A short helix that mixes exposed nonpolar side chains with charged ones poses a dual problem: a binder must cover the hydrocarbon while leaving the charges paired or solvated. Such a helix, with adjacent loops, forms the site examined here on a DUF2093 domain-containing protein from Pseudomonadota. The binder is an antibody Fv. All structures and outcomes are computed predictions, and no binding is measured.

Target sequence: MLMSQSGRLARLHYLSGGFRQLSAGDHVVCAVSGQTIPLDMLRYWCAERQEAYATAEISVRRHLEGK

Starting Fv: VH: QVQLVQSGAEVKKPGSSVKVSCKASGGTDSNYLIHWVRQAPGQGLEWMGIILFSSDLKYYNQRFKGRVTITADESTSTAYMELSSLRSEDTAVYYCARTPKDDGLSLYIDVWGQGTLVTVSS VL: DIVMTQTPLSLSVTPGQPASISCRSSQSLVSPAFGTSLHWYLQKPGQSPQLLIYEVSKRASGVPDRFSGSGSGTDFTLKISRVEAEDVGVYYCMQLHKLPFTFGQGTKLEIK

Computed backbone of the complex, before any changes:
Amino acid sequence: MLMSQSGRLARLHYLSGGFRQLSAGDHVVCAVSGQTIPLDMLRYWCAERQEAYATAEISVRRHLEGK
Amino acid sequence: QVQLVQSGAEVKKPGSSVKVSCKASGGTDSNYLIHWVRQAPGQGLEWMGIILFSSDLKYYNQRFKGRVTITADESTSTAYMELSSLRSEDTAVYYCARTPKDDGLSLYIDVWGQGTLVTVSS
Amino acid sequence: DIVMTQTPLSLSVTPGQPASISCRSSQSLVSPAFGTSLHWYLQKPGQSPQLLIYEVSKRASGVPDRFSGSGSGTDFTLKISRVEAEDVGVYYCMQLHKLPFTFGQGTKLEIK
Repeated sequence: MLMSQSGRLARLHYLSGGFRQLSAGDHVVCAVSGQTIPLDMLRYWCAERQEAYATAEISVRRHLEGK
Repeated sequence: QVQLVQSGAEVKKPGSSVKVSCKASGGTDSNYLIHWVRQAPGQGLEWMGIILFSSDLKYYNQRFKGRVTITADESTSTAYMELSSLRSEDTAVYYCARTPKDDGLSLYIDVWGQGTLVTVSS
Repeated sequence: DIVMTQTPLSLSVTPGQPASISCRSSQSLVSPAFGTSLHWYLQKPGQSPQLLIYEVSKRASGVPDRFSGSGSGTDFTLKISRVEAEDVGVYYCMQLHKLPFTFGQGTKLEIK
């Protein structure tokens, strides 16, 4: 029934303290590097930009750019 | 030019806490990253953590096992580092340091505070 | 954690002679998205550290051209073509590639 969720890009809504899944899927893509991020490994994002990041280093650099 | 001005030296007893301030002045009020770095007498530099000044985004060196709390007050352009459960080996000069707003290229520290000596003794 | 290893830990140099300091990282500092975040700082006696070289080879504003940096991956070098008395202090390499950020142990440069 949900075989199509595996390997599918999820849509998320990011908040400062977490995220909510809006569509079926098991990963997102880093907005900076293009790396695939499994949802259970997703730890870094920016709510204002609605972007996910693969690493803390990317998150720091992207947040430092401002809006 | 941006300057980072830190609070004065402190003498503390073991088991207590210290809170060091770092005020940014003379520069832009744009986003920037404040690092905290310490240096024990005669020793090298040890990175403690960072805070993004305009947000609650922060990361800590886990070597401090949750004893470090880094905060910022954007309205006063001041960052703070609090170290709890002080031990004699926490005697060090504590620096704040800045990574400026990213111009799209790199992450580096460009400005250091003058340092704050914290002495932990009975 | 990325361990940064400097050699030598102490260096005594006659004025006018060259000096070379090695910094090696325990992991590659190559980033697919960014430049190599390997930087060099000088802490002169009684002072805070100051930026010397950033991104491996770029000199900070006001740093004389006798200072140069090179390297890639895990192996980096700071060179001073002609050491002057004002160059005394402790030199640190630092990586901002991966958290926690880390410094080398420092290399103390002395005259004579």

Numbering is sequential along each chain. Initially, heavy-chain L33, I50, L52, L57 and Y59 together cover target Y44, A56, V60, H63 and L64. Target R61 meets heavy-chain L107 and light-chain F34 and hydrogen-bonds to light-chain S37. Light-chain L99 rests on target A56, and heavy-chain D102 lies near target E65. Each mutant is made from and compared with the best design so far, the parent.

For light-chain A33Y, the predicted result is an improvement. In CDR-L1, alanine only grazes target loop residues V32 and S33, whereas tyrosine packs against both, probably because its ring spans a gap that a methyl group cannot. Light-chain L99 also gains contact with target E57. The substitution is carried forward.

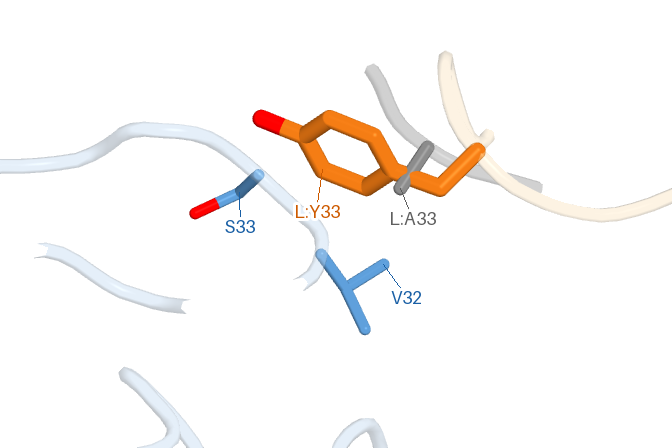
Light-chain A33Y beside target V32 and S33, with the old side chain in gray, the new one in orange and target residues in blue. Throughout, dashed lines are the polar contacts of just the one model drawn; only those that persist from model to model count as bonds in the text.

According to the model, light-chain F34M+S37R probably lowers affinity. The Fv binds in another orientation: light-chain position 34 leaves target I58 and R61 for H63, and position 37 moves from target R61 to the fringe of H63 and L64. Losing the ring or placing a positive charge beside target R61 could each be responsible.

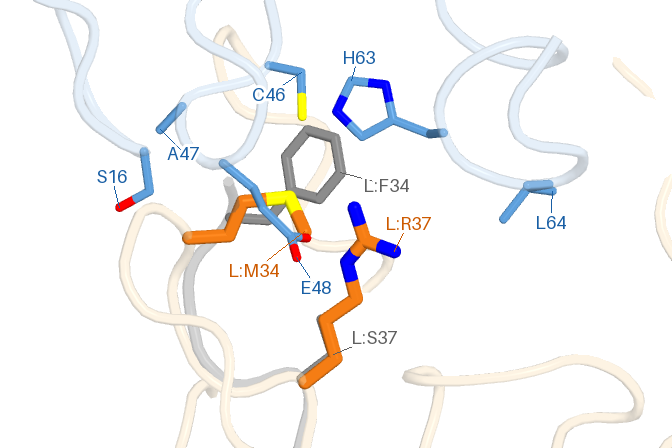
Light-chain F34M+S37R, with the old binder laid onto the new pose, near target S16, C46, A47, E48, H63 and L64.

Predicted binding by heavy-chain L52S+D102Y+L105E trails that of the parent, and the mutant cannot be placed reliably. Serine removes CDR-H2 hydrocarbon that covered target H63 and L64. The CDR-H3 substitutions alter positions only loosely touching target R61, L64 and E65, and the individual effects are unresolved.

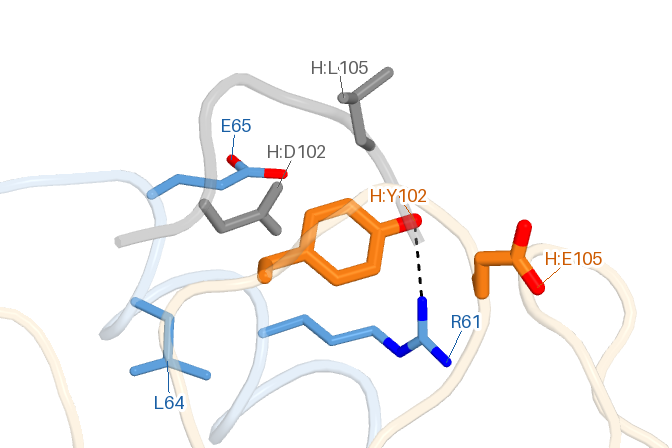
Heavy-chain D102Y+L105E with target R61, L64 and E65.

Heavy-chain S30E+I50W with light-chain F34E amounts to a large computed setback, leaving no dependable binding mode. In the parent, these positions respectively skim target K67, contact V60, and lie against I58 and R61. Tryptophan may crowd target V60, and glutamate may replace the light-chain ring poorly despite the nearby arginine.

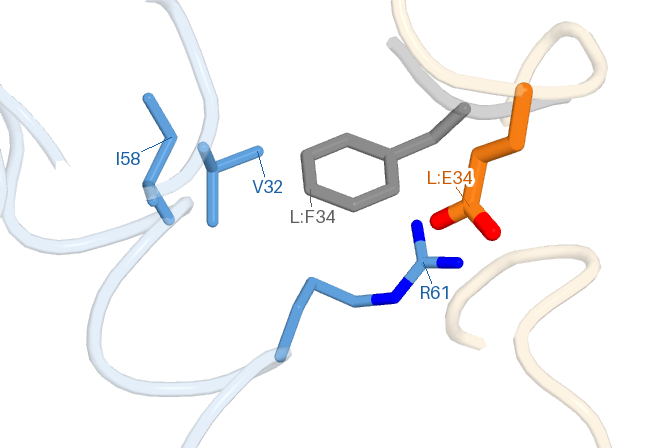
Light-chain F34E, laid onto the earlier design's pose, with target V32, I58 and R61.

Light-chain F34L alone is expected to reduce affinity. The parent's contacts with target I58 and R61 give way to an uncertain placement. Since leucine is also nonpolar, this position seems to need the flat face or reach of an aromatic ring.

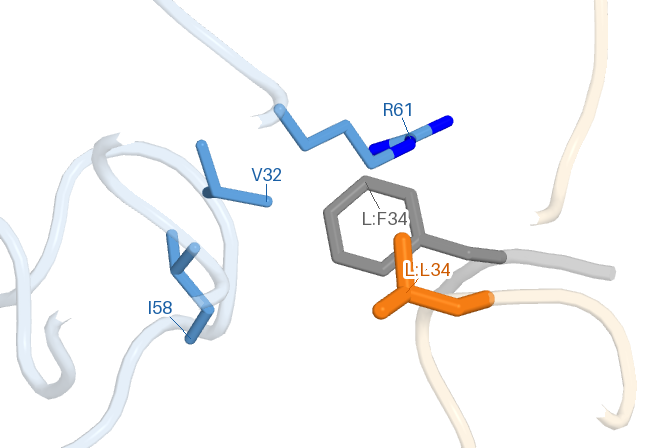
Light-chain F34L with target V32, I58 and R61.

Modelled binding by light-chain L99N falls far below that of the parent. This CDR-L3 leucine sits against target A56 and E57 and makes a backbone hydrogen bond to the latter, while the mutant has no well-defined pose. Asparagine is similar in size but polar, suggesting that nonpolar packing helps anchor the loop.

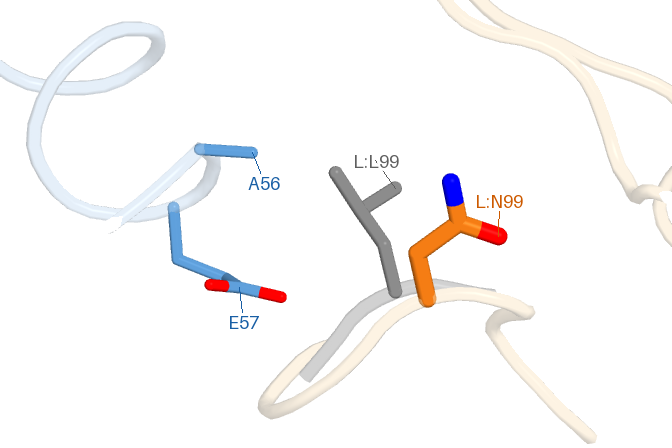
Light-chain L99N, laid onto the earlier design's pose, with target A56 and E57.

The prediction for heavy-chain I50L+L52G is a setback. Position 50 loses its hold on target V60, and position 52 on target H63 and L64. Heavy-chain L33 also leaves target V60, although heavy-chain L57 and L107 take up contact there. Altered branching and a deleted side chain plausibly loosen the fit of CDR-H2.

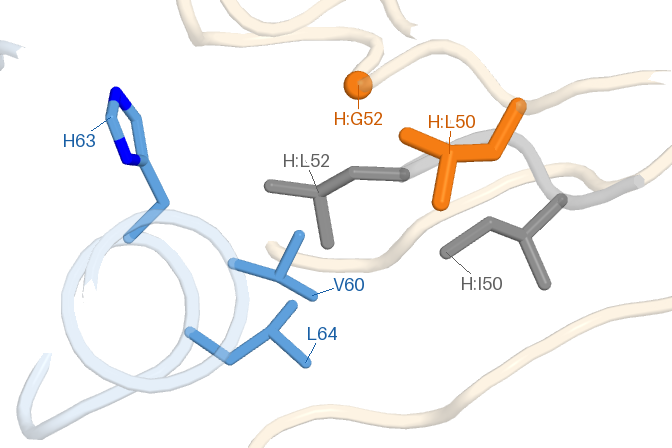
Heavy-chain I50L+L52G with target V60, H63 and L64.

In the model, heavy-chain D102T+D103T probably raises affinity. Both CDR-H3 threonines touch target E65 only lightly, but heavy-chain L105 now packs against target R61 and E65, and heavy-chain K101 against target G66. Removing negative charge near the glutamate likely lets the loop approach. Contacts from heavy-chain L52 to target L64 and light-chain L99 to target A56 are lost. This mutant becomes the parent.

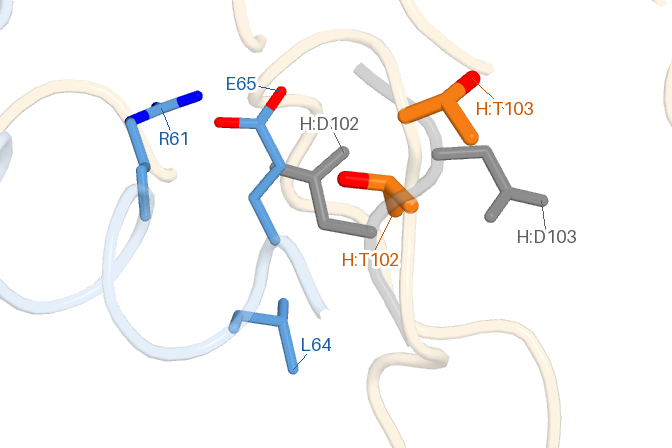
Heavy-chain D102T+D103T with target R61, L64 and E65.

Binding by heavy-chain K101L is predicted to lag behind the parent's. Lysine contacts target G66, just past the helix, whereas leucine meets target V60 in a rearranged complex. The added hydrophobicity may favor a competing, poorer arrangement.

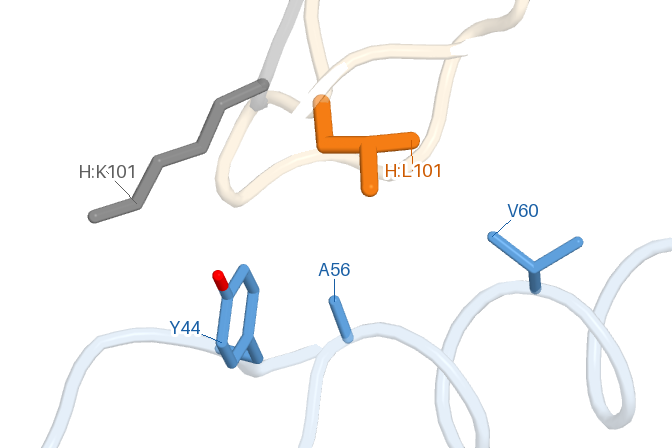
Heavy-chain K101L, with the old binder laid onto the new pose, near target Y44, A56 and V60.

Heavy-chain S106I with light-chain G35P yields a computed improvement. Isoleucine, like serine, only brushes target R61 and L64, and proline adds a marginal contact with target R61, so direct contacts explain little. However, heavy-chain G104 gains a backbone hydrogen bond to target E65, and heavy-chain L105 reaches target R62, perhaps through a change in loop shape. Both substitutions pass to the new parent.

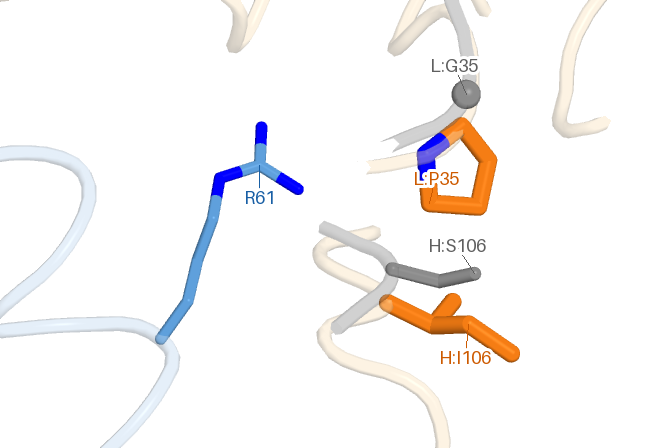
Heavy-chain S106I and light-chain G35P with target R61.

Heavy-chain P100F+T102W is expected to lower affinity sharply. In the parent, the proline lies at the edge of target L64, and the threonine forms main-chain hydrogen bonds with the backbone of target L64 and G66. No reliable complex emerges for the mutant, possibly because the bulky rings prevent this close approach.

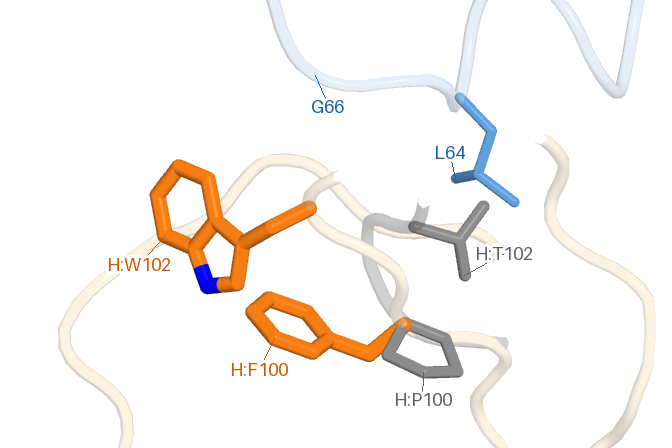
Heavy-chain P100F+T102W, laid onto the earlier design's pose, with target L64 and G66.

For heavy-chain T102A+I106S with light-chain F34Y, predicted binding surpasses that of the parent. Alanine keeps the backbone hydrogen bond to target L64 and now packs against that residue, as does heavy-chain N31, although heavy-chain positions 101 and 102 release target G66. The restored serine stays peripheral, and tyrosine preserves ring contact with target R61. A closer fit around target L64 may explain the gain, but no substitution is isolated. All three are retained.

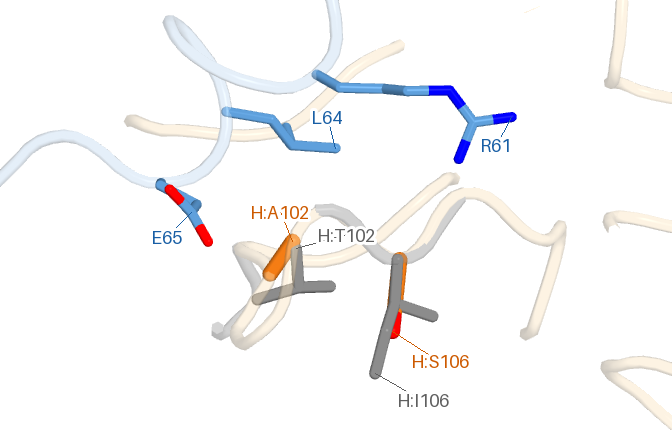
Heavy-chain T102A+I106S with target R61, L64 and E65.

The modelled result of heavy-chain L105G with light-chain L99A is a large setback. Glycine keeps a backbone hydrogen bond to target R61 but loses the one to E65 and the packing across R61, R62 and E65. Alanine still touches target E57, without the backbone bond. At target L64, packing by heavy-chain T99 and the hydrogen bond from heavy-chain A102 also disappear. New contacts from light-chain Y33 to target S33 and light-chain K98 to target E57 apparently cannot compensate.

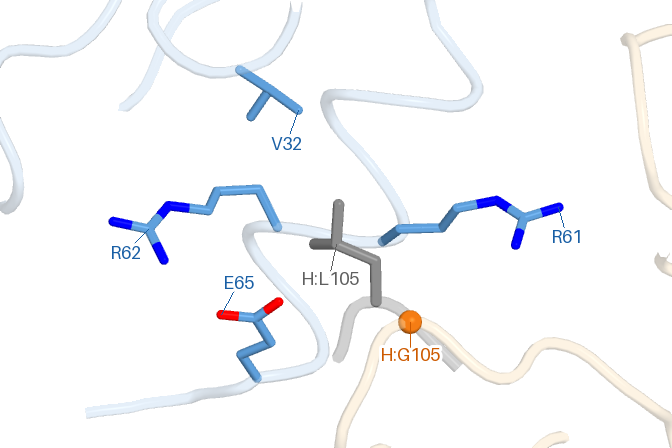
Heavy-chain L105G with target V32, R61, R62 and E65.

Per the model, heavy-chain P100V with light-chain S37D probably weakens affinity, even though aspartate turns the hydrogen bond with target R61 into a salt bridge. Valine, like proline, hardly contacts target L64, but heavy-chain T99 and A102 lose their packing there, and the latter its backbone bond. Proline may hold CDR-H3 in shape, or desolvating the aspartate may cost more than the ion pair returns.

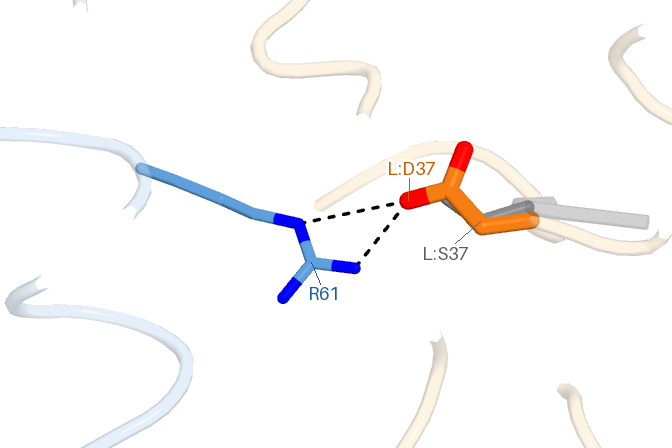
Light-chain S37D with target R61.

Computed binding by heavy-chain S106V+L107P falls far short of the parent's, and the orientation becomes uncertain. The serine is marginal to the interface, but the leucine lies against target R61. Proline would shorten that side chain and constrain the backbone, making it the likelier cause, though valine may contribute.

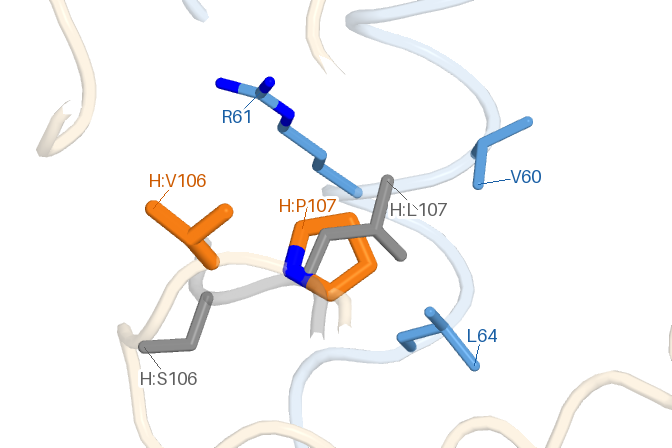
Heavy-chain S106V+L107P with target V60, R61 and L64.

The best design overall carries heavy-chain D102A+D103T and light-chain A33Y+F34Y+G35P. Its predicted binding is far better than that of the starting Fv, and its interface is modelled with confidence.

Final Fv: VH: QVQLVQSGAEVKKPGSSVKVSCKASGGTDSNYLIHWVRQAPGQGLEWMGIILFSSDLKYYNQRFKGRVTITADESTSTAYMELSSLRSEDTAVYYCARTPKATGLSLYIDVWGQGTLVTVSS VL: DIVMTQTPLSLSVTPGQPASISCRSSQSLVSPYYPTSLHWYLQKPGQSPQLLIYEVSKRASGVPDRFSGSGSGTDFTLKISRVEAEDVGVYYCMQLHKLPFTFGQGTKLEIK

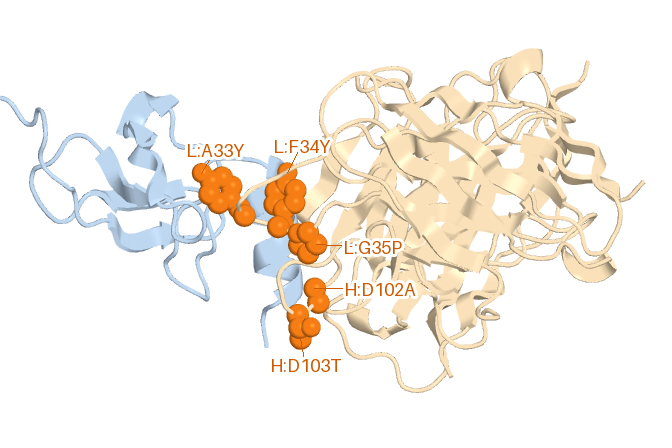
The whole final complex, with the target in pale blue, the binder in pale orange and side chains that differ from the start as orange spheres.

For this target, the predictions favor nonpolar coverage of target V60, H63 and L64 by heavy-chain L33, I50, L52, L57 and Y59. The charged residues are likewise met by packing and neutral hydrogen bonds: heavy-chain L105 and L107, light-chain S37 and an aromatic ring at light-chain 34 surround target R61, while light-chain L99 holds target E57. Tyrosine at light-chain 33 extends the interface to target S33. Near target L64 and E65, small uncharged residues at heavy-chain 102 and 103 are preferred, with heavy-chain P100 and K101 retained. The predictions argue against acidic or bulky residues at that end of the helix, against shrinking the contact leucines or making them polar, and against assuming that an added salt bridge will outweigh lost packing.